Researcher: What surface does this nanobody cover on its target, a bacterial BON domain-containing protein?

Target: MKGKLEIKVEGILDIKWQDWFDGMAISYERDNTVLVGTVSDESHLHGILNRIRDLNLKLISVNPHEEN

Starting nanobody: QLQLVESGGGLVQAGGSLRLSCTASGRLGLVGWFRQGPGKEREFVASIIWSAGSTYYADSVKGRFTISRDNAKNTLYLQMNSLKSEDTAVYYCAKVTPFASSDSSTGGYGVNVWGKGTRVTVSS

Backbone model:
């Protein structure tokens, strides 16, 4: 899996967690956090998902990032 | 209802060491230590992600304090070395969230549960 993704989680993460998500930037949409970044491979994606799980966050979606 | 019970506080001379413990009655996710010195606001000391073991420290304690956990005892520890008089405070164990908080005294952490606190006094 390679490409720019949006990974949405429930809640407003404090910006201090940005470095926790290995190459992803924190942005916000309403009451949710959107992690945006380029995922280099499947292992990278799984690593990000594991970090979401480790913080007990609720994953909402994983989608291709469409720059507008 | 989660309960957090701190222990290990006491009087110690500057340069000395002390280990604090925090025993929890239930599941811990993101947990940490905070402290409140005389006349000061409560401040963040250290945190750990229970499942991953990843740790974070306030700049004022880096290299001197170590946070750890014992999963079998459901216990969080804070090893405090090279203690200074400015480390004098009531130390609190807390279960926290990674979500943004408007309460600046918690270092940006949202707090689910506070412990009762344990007093540490560092004499010169």
């Amino acid at each position: 899996m390679k490409g720019k993704l949006e990974i949405k989680v429930e809640g407003i993460l404090d910006i201090k967690w940005q470095d926790w998500f290995d190459g992803m930037a924190i942005s916000y949409e309403r009451d949710n956090t959107v992690l945006v970044g380029t995922v280099s491979d499947e292992s990278h994606l799984h690593g990000i998902l594991n970090r979401i799980r480790d913080l007990n966050l609720k994953l909402i979606s994983v989608n291709p990032h469409e720059e507008n | 209802q989660l309960q957090l019970v701190e222990s290990g506080g006491g009087l110690v001379q500057a340069g000395g060491s002390l280990r604090l413990s925090c025993t929890a009655s239930g599941r811990l996710g993101l947990v940490g230590w905070f402290r409140q010195g005389p006349g000061k606001e409560r401040e963040f000391v250290a945190s750990i992600i229970w499942s991953a073991g990843s740790t974070y420290y306030a700049d004022s304690v880096k290299g001197r304090f170590t946070i750890s956990r014992d999963n079998a005892k459901n216990t969080l520890y804070l090893q405090m070395n090279s203690l200074k008089s400015e480390d004098t405070a009531v130390y609190y164990c807390a279960k926290v969230t990674p979500f943004a908080s408007s309460d600046s005294s918690t270092g940006g952490y949202g707090v689910n549960v506070w412990g009762k606190g344990t007093r540490v006094t560092v004499s010169s």

Modeller: It covers a hydrophobic patch formed by target Trp17, Trp20 and Leu55 on helices and Ile12, Leu13 and Leu57 in loops, with polar residues around the rim. All structures and binding effects here are computed, and would take experiments to confirm. Numbering runs sequentially along each chain, without an antibody scheme. Each variant is built on and compared with the reference, the best design so far.

Researcher: Does the binder's Ser51→Asn variant hold the target more tightly?

Modeller: Seemingly not; its predicted grip stays similar. Serine hydrogen-bonds to target Asp54, whereas asparagine only grazes it, suggesting that this bond contributes little. Ser51 stays.

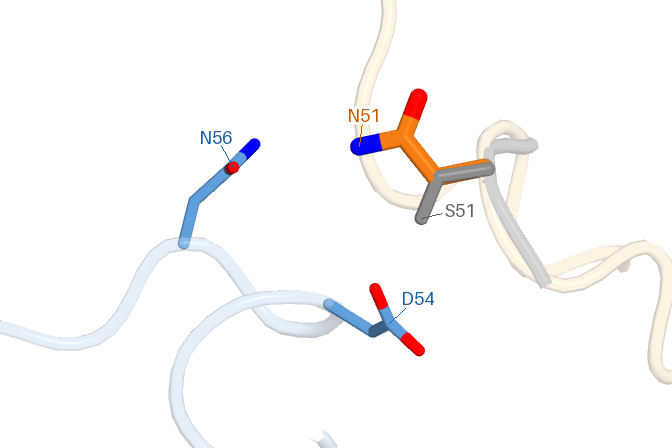
Ser51→Asn beside target Asp54 and Asn56, with the old side chain gray, the new one orange and target residues blue. The close-ups each come from a single predicted structure, whose polar contacts are dashed; a bond that most other predictions lack is treated as absent in the text.

Researcher: Does Phe99→Ile weaken or strengthen binding?

Modeller: It greatly strengthens predicted binding and becomes the reference. Both side chains rest against target Gly11, Ile12, Leu13 and Leu57, but the smaller isoleucine may let the binder settle differently. Binder Leu28 and Leu30 gain backbone hydrogen bonds to target Asn56 and Asp54 respectively, though binder Pro98 loses its bond to target Asp14.

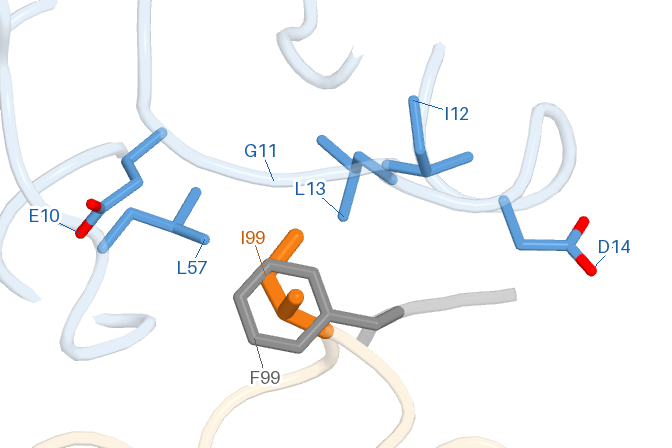
Phe99→Ile among target Gly11, Ile12, Leu13 and Leu57.

Researcher: Tell me whether Leu28→Gln/Gly29→Thr/Val96→Ser/Pro98→Met tends to improve or spoil binding.

Modeller: It is predicted to spoil it badly. In the reference, binder Pro98 lies against target Leu13, Trp17, Leu55 and Leu57, while the other three meet the rim around target Asn56. The variant has no reliable placement, and no single replacement can be blamed.

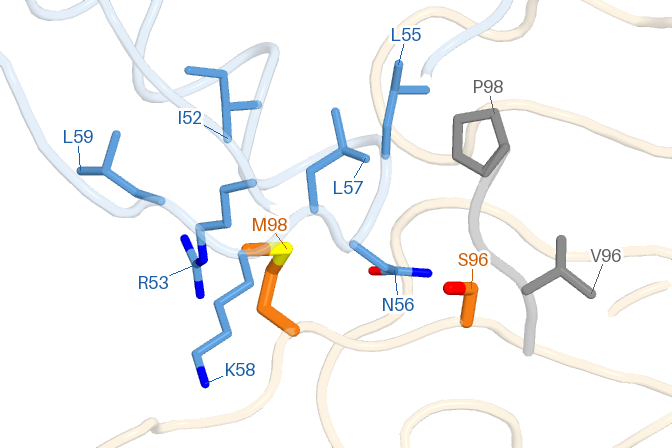
Pro98→Met and Val96→Ser, overlaid on the reference pose, near target Leu55, Asn56 and Leu57.

Researcher: Does Arg27→Ile/Gly29→Ala favour binding or disfavour it?

Modeller: It strongly disfavours it in the prediction. Isoleucine gives up arginine's salt bridge to target Asp54 and hydrogen bond to the target Arg53 backbone. Binder Leu28 and Leu30 lose their backbone bonds too. Either the lost charge or the loss of glycine's flexibility could unsettle this loop.

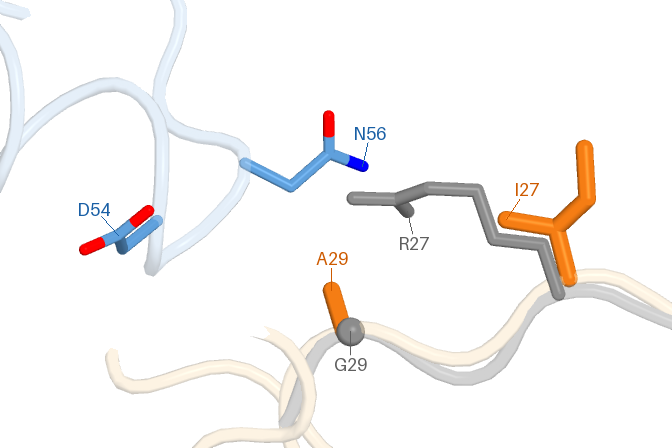
Arg27→Ile/Gly29→Ala near target Asp54 and Asn56, with the old binder overlaid on the new pose.

Researcher: Does Leu28→His/Ile49→Phe/Pro98→Leu/Ile99→Asn give a tighter hold?

Modeller: Seemingly not; the modelled grip loosens sharply, and no convincing pose emerges. Binder Ile49 normally covers target Trp20 and Leu55, with binder Pro98 and Ile99 covering more of the patch. Larger or polar side chains may fit poorly there.

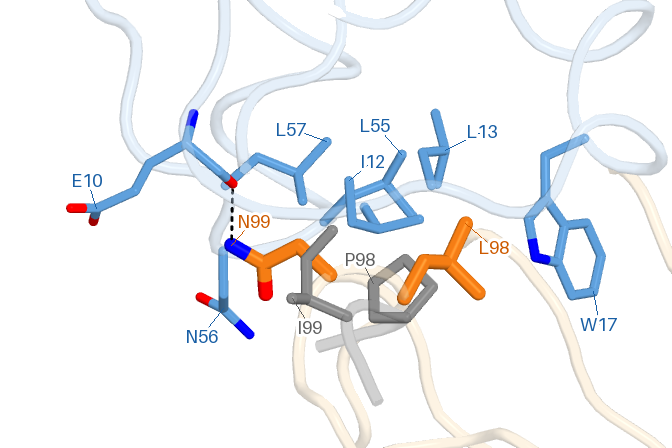
Pro98→Leu and Ile99→Asn near target Ile12, Leu13, Trp17 and Leu57.

Researcher: Does Leu28→Asn alone weaken or strengthen binding?

Modeller: It weakens predicted binding. The backbone hydrogen bond to target Asn56 fades to a light touch, and binder Pro98 leaves target Leu57. Since the bond uses the backbone, leucine may help indirectly by shaping the loop.

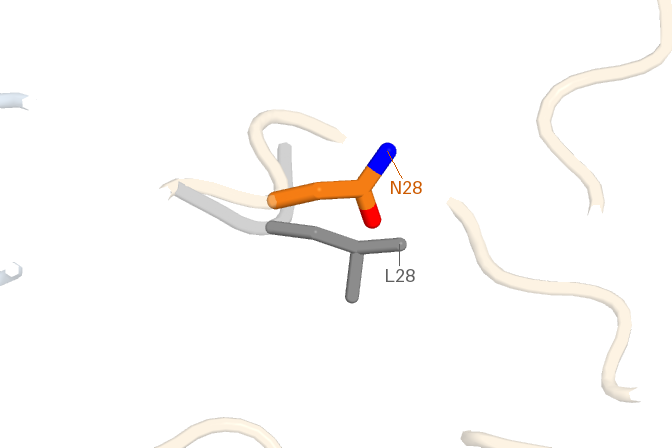
Leu28→Asn, with no target residue near enough to draw.

Researcher: Would Thr97→Leu/Ile99→Gly tend to improve or spoil binding?

Modeller: It is expected to spoil it severely, leaving the pose uncertain. Leucine lacks the hydroxyl that threonine offers the target Leu55 backbone, and glycine has no side chain to set against target Ile12 and Leu13. Either loss could matter.

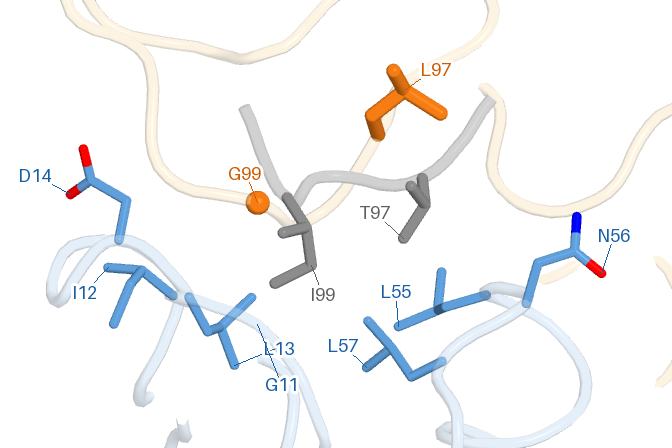
Thr97→Leu/Ile99→Gly near target Ile12, Leu13, Leu55 and Asn56.

Researcher: Is binding favoured or disfavoured by Gly29→His/Val96→Asn/Thr97→Ile/Ile99→Trp?

Modeller: Heavily disfavoured, by prediction. Binder Thr97's hydroxyl goes again, histidine adds bulk where glycine skims target Asp54 and Asn56, and tryptophan is much larger than isoleucine. Crowding is plausible, but there is no trustworthy pose to show it.

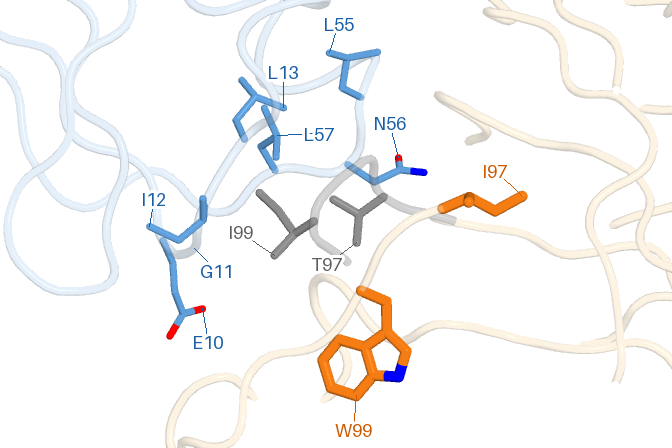
Ile99→Trp and Thr97→Ile, overlaid on the reference pose, near target Ile12, Leu13, Leu55 and Asn56.

Researcher: Does the Val96→Ala/Thr97→Ser/Ser104→Gly/Asn112→Asp variant hold on more tightly?

Modeller: Seemingly not; its computed grip is far looser. Binder positions 96 and 97 lose their hydrogen bonds to target Asn56 and Leu55, and none of the new residues makes lasting contact. Serine keeps a hydroxyl, so that group appears insufficient in this combination.

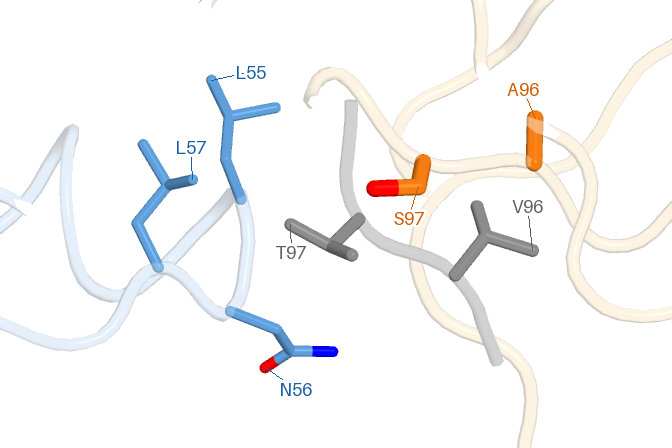
Thr97→Ser and Val96→Ala beside target Leu55, Asn56 and Leu57.

Researcher: Does Leu30→His/Thr97→Ile weaken or strengthen binding?

Modeller: It weakens modelled binding greatly. Histidine keeps the backbone bonds to target Asp54 and Asn56 and reaches target Trp17, but isoleucine loses threonine's bond to target Leu55. That loss, or a polar ring on the hydrophobic patch, may be responsible.

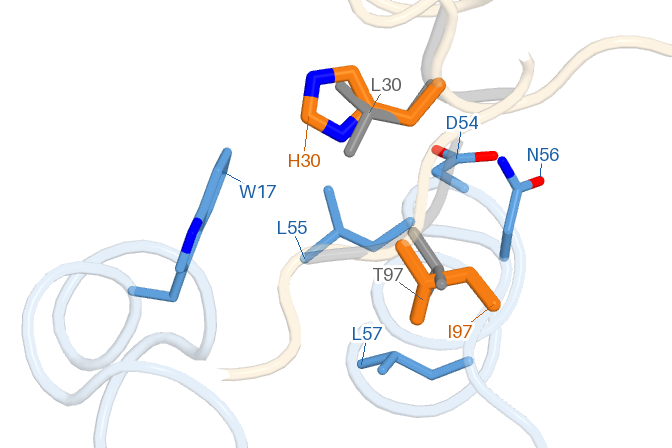
Leu30→His/Thr97→Ile near target Trp17, Asp54, Leu55 and Asn56.

Researcher: Tell me whether Leu30→Ala tends to improve or spoil binding.

Modeller: It is predicted to spoil it badly. Alanine retains both backbone bonds and the contact with target Leu55, while binder Ile99 loses target Leu13. The contacts hardly explain so large a drop; perhaps leucine fills space that alanine leaves empty.

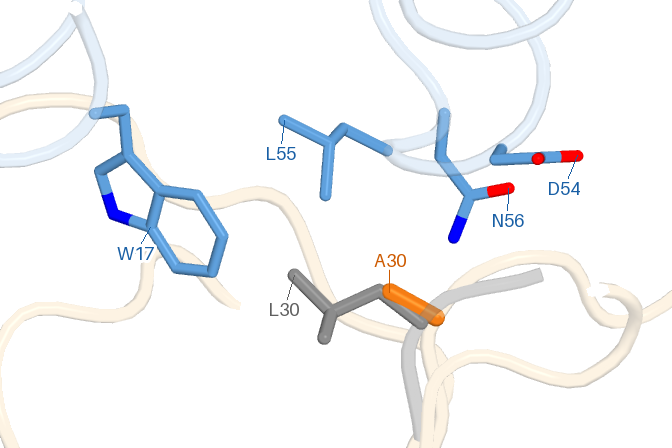
Leu30→Ala beside target Trp17, Asp54, Leu55 and Asn56.

Researcher: Does Arg27→Leu/Ser51→Asp/Tyr56→Lys/Pro98→Gly favour binding or disfavour it?

Modeller: Neither, the prediction suggests, so the reference stands. The binder loses Arg27's salt bridge, Tyr56's contact with target Trp17 and proline's packing. However, its Asp51 pairs with target Arg53, despite lying near the like-charged target Asp54, and its Gly98 forms backbone bonds with target Asp14 and Leu55. These gains may offset the losses.

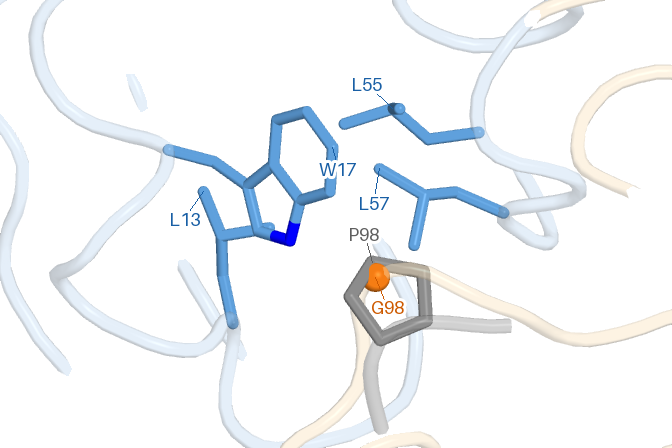
Pro98→Gly among target Leu13, Trp17, Leu55 and Leu57.

Researcher: Does Gly110→Tyr/Asn112→Phe tighten the hold?

Modeller: Seemingly yes; predicted binding improves, making this the reference. Phenylalanine presses against target Asn56, which asparagine only brushes, and binder Thr97 and Ala100 gain hydrogen bonds to the backbones of target Asn56 and Ile12. Tyrosine makes no steady target contact but might support the loop, so either replacement could contribute.

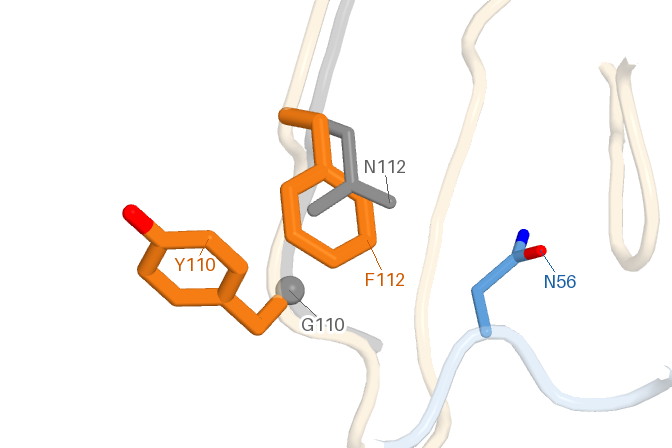
Gly110→Tyr/Asn112→Phe with target Asn56.

Researcher: Does Tyr56→Trp/Thr97→Ala/Pro98→Ser/Ile99→Tyr weaken or strengthen binding?

Modeller: It weakens computed binding drastically, with no dependable pose. Alanine cannot make threonine's side-chain bonds to target Leu55 and Asn56, serine is more polar than the proline facing target Trp17, and binder position 99 becomes aromatic again. Their effects cannot be separated.

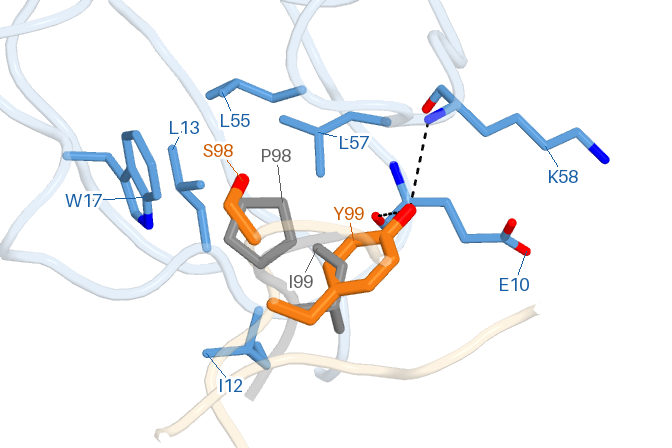
Ile99→Tyr and Pro98→Ser near target Ile12, Leu13, Trp17 and Leu55.

Researcher: Would Thr97→Ser/Ile99→Ala/Ala100→Arg/Phe112→Asn tend to improve or spoil binding?

Modeller: It tends to spoil it in the prediction. Serine loses threonine's hydrogen bonds, binder Ala99 reaches only target Gly11, and asparagine merely skims target Asn56. Arginine preserves the backbone bond to target Ile12. Thinner packing and lost bonds probably account for the decline.

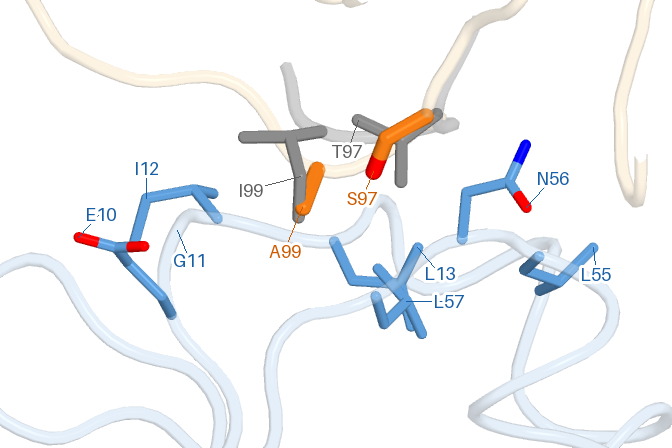
Ile99→Ala and Thr97→Ser near target Gly11, Ile12, Leu55 and Asn56.

Researcher: Does Arg27→Glu/Phe112→Ser favour binding or disfavour it?

Modeller: It strongly disfavours predicted binding, and the binder's placement becomes unclear. Glutamate could repel target Asp54, arginine's salt-bridge partner, while serine removes the ring lying against target Asn56.

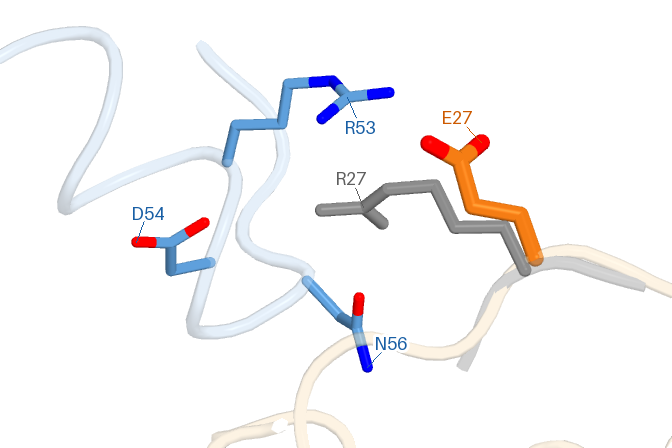
Arg27→Glu, overlaid on the reference pose, near target Arg53, Asp54 and Asn56.

Researcher: Does the Leu30→Trp variant grip more tightly?

Modeller: Seemingly not; its predicted grip loosens greatly. Tryptophan keeps leucine's contacts and adds target Trp17, but binder Arg27 and Thr97 lose hydrogen bonds to target Asn56, and binder Ile99 leaves target Ile12. With alanine also costly, this position seems to need leucine's intermediate size.

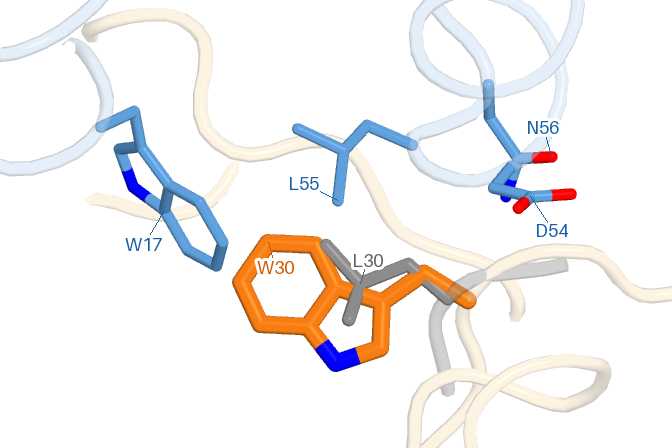
Leu30→Trp beside target Trp17, Asp54, Leu55 and Asn56.

Researcher: Does Ser54→Arg/Ala100→Arg/Thr106→Leu/Phe112→Asn weaken or strengthen binding?

Modeller: It strengthens modelled binding and becomes the reference. Where serine scarcely reaches target Trp20, binder Arg54 lies against it and forms a salt bridge with target Asp19, a pairing suited to arginine's long chain and charged tip. Binder Arg100 keeps alanine's contacts with target Ile12, and binder Leu106 makes no stable contact. Binder Asn112 eases off target Asn56, and binder Thr97 loses its bond to target Leu55. Arg54 is a plausible source of the gain, but no variant isolates it.

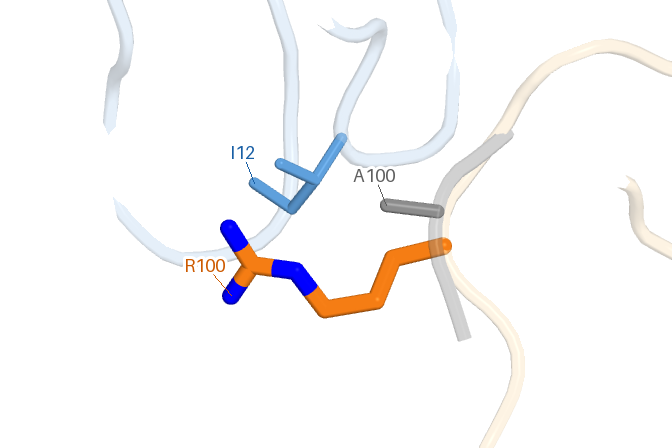
Ala100→Arg beside target Ile12.

Researcher: Which design is best overall?

Modeller: The one carrying Ser54→Arg/Phe99→Ile/Ala100→Arg/Thr106→Leu/Gly110→Tyr, with binder position 112 back to asparagine. It is predicted to bind far better than the start, with a confidently modelled interface.

Its sequence: QLQLVESGGGLVQAGGSLRLSCTASGRLGLVGWFRQGPGKEREFVASIIWSAGRTYYADSVKGRFTISRDNAKNTLYLQMNSLKSEDTAVYYCAKVTPIRSSDSSLGGYYVNVWGKGTRVTVSS

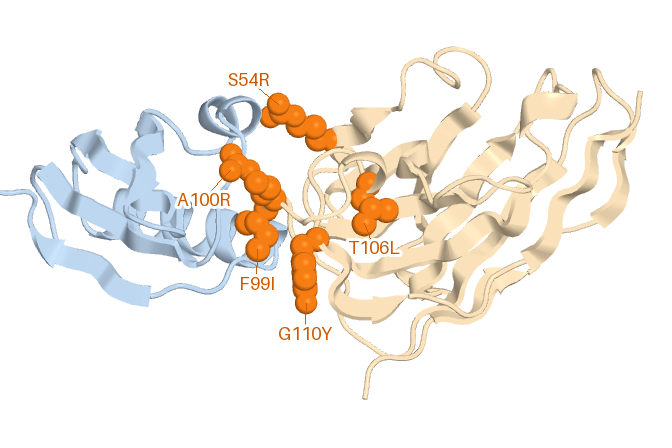
The whole final complex, with the target pale blue, the binder pale orange and side chains that differ from the start as orange spheres.

Researcher: What does this target want from a binder?

Modeller: The predictions favour medium-sized aliphatic side chains on its hydrophobic patch. Single replacements give the clearest evidence: isoleucine beats phenylalanine at binder position 99, and leucine beats both alanine and tryptophan at 30. Binder Ile49, Tyr56, Pro98 and Tyr109 extend the cover over target Leu13, Trp17, Trp20 and Leu55.

At the rim, they favour keeping the backbone bonds from binder Leu28, Leu30 and Val96 to target Asn56, and from binder position 100 to target Ile12. Less certainly, because the evidence comes from combined replacements, they favour binder Thr97 for bonding to the target backbone, and binder Arg27 and Arg54 opposite target Asp54 and Asp19, although one variant loses Arg27 without a net cost.

They argue against shrinking or enlarging binder Leu30, putting asparagine at 28, or placing aromatic or tiny residues at 99. Above all, avoid replacing several of binder residues 96 to 99 together, since every such variant is predicted to bind worse.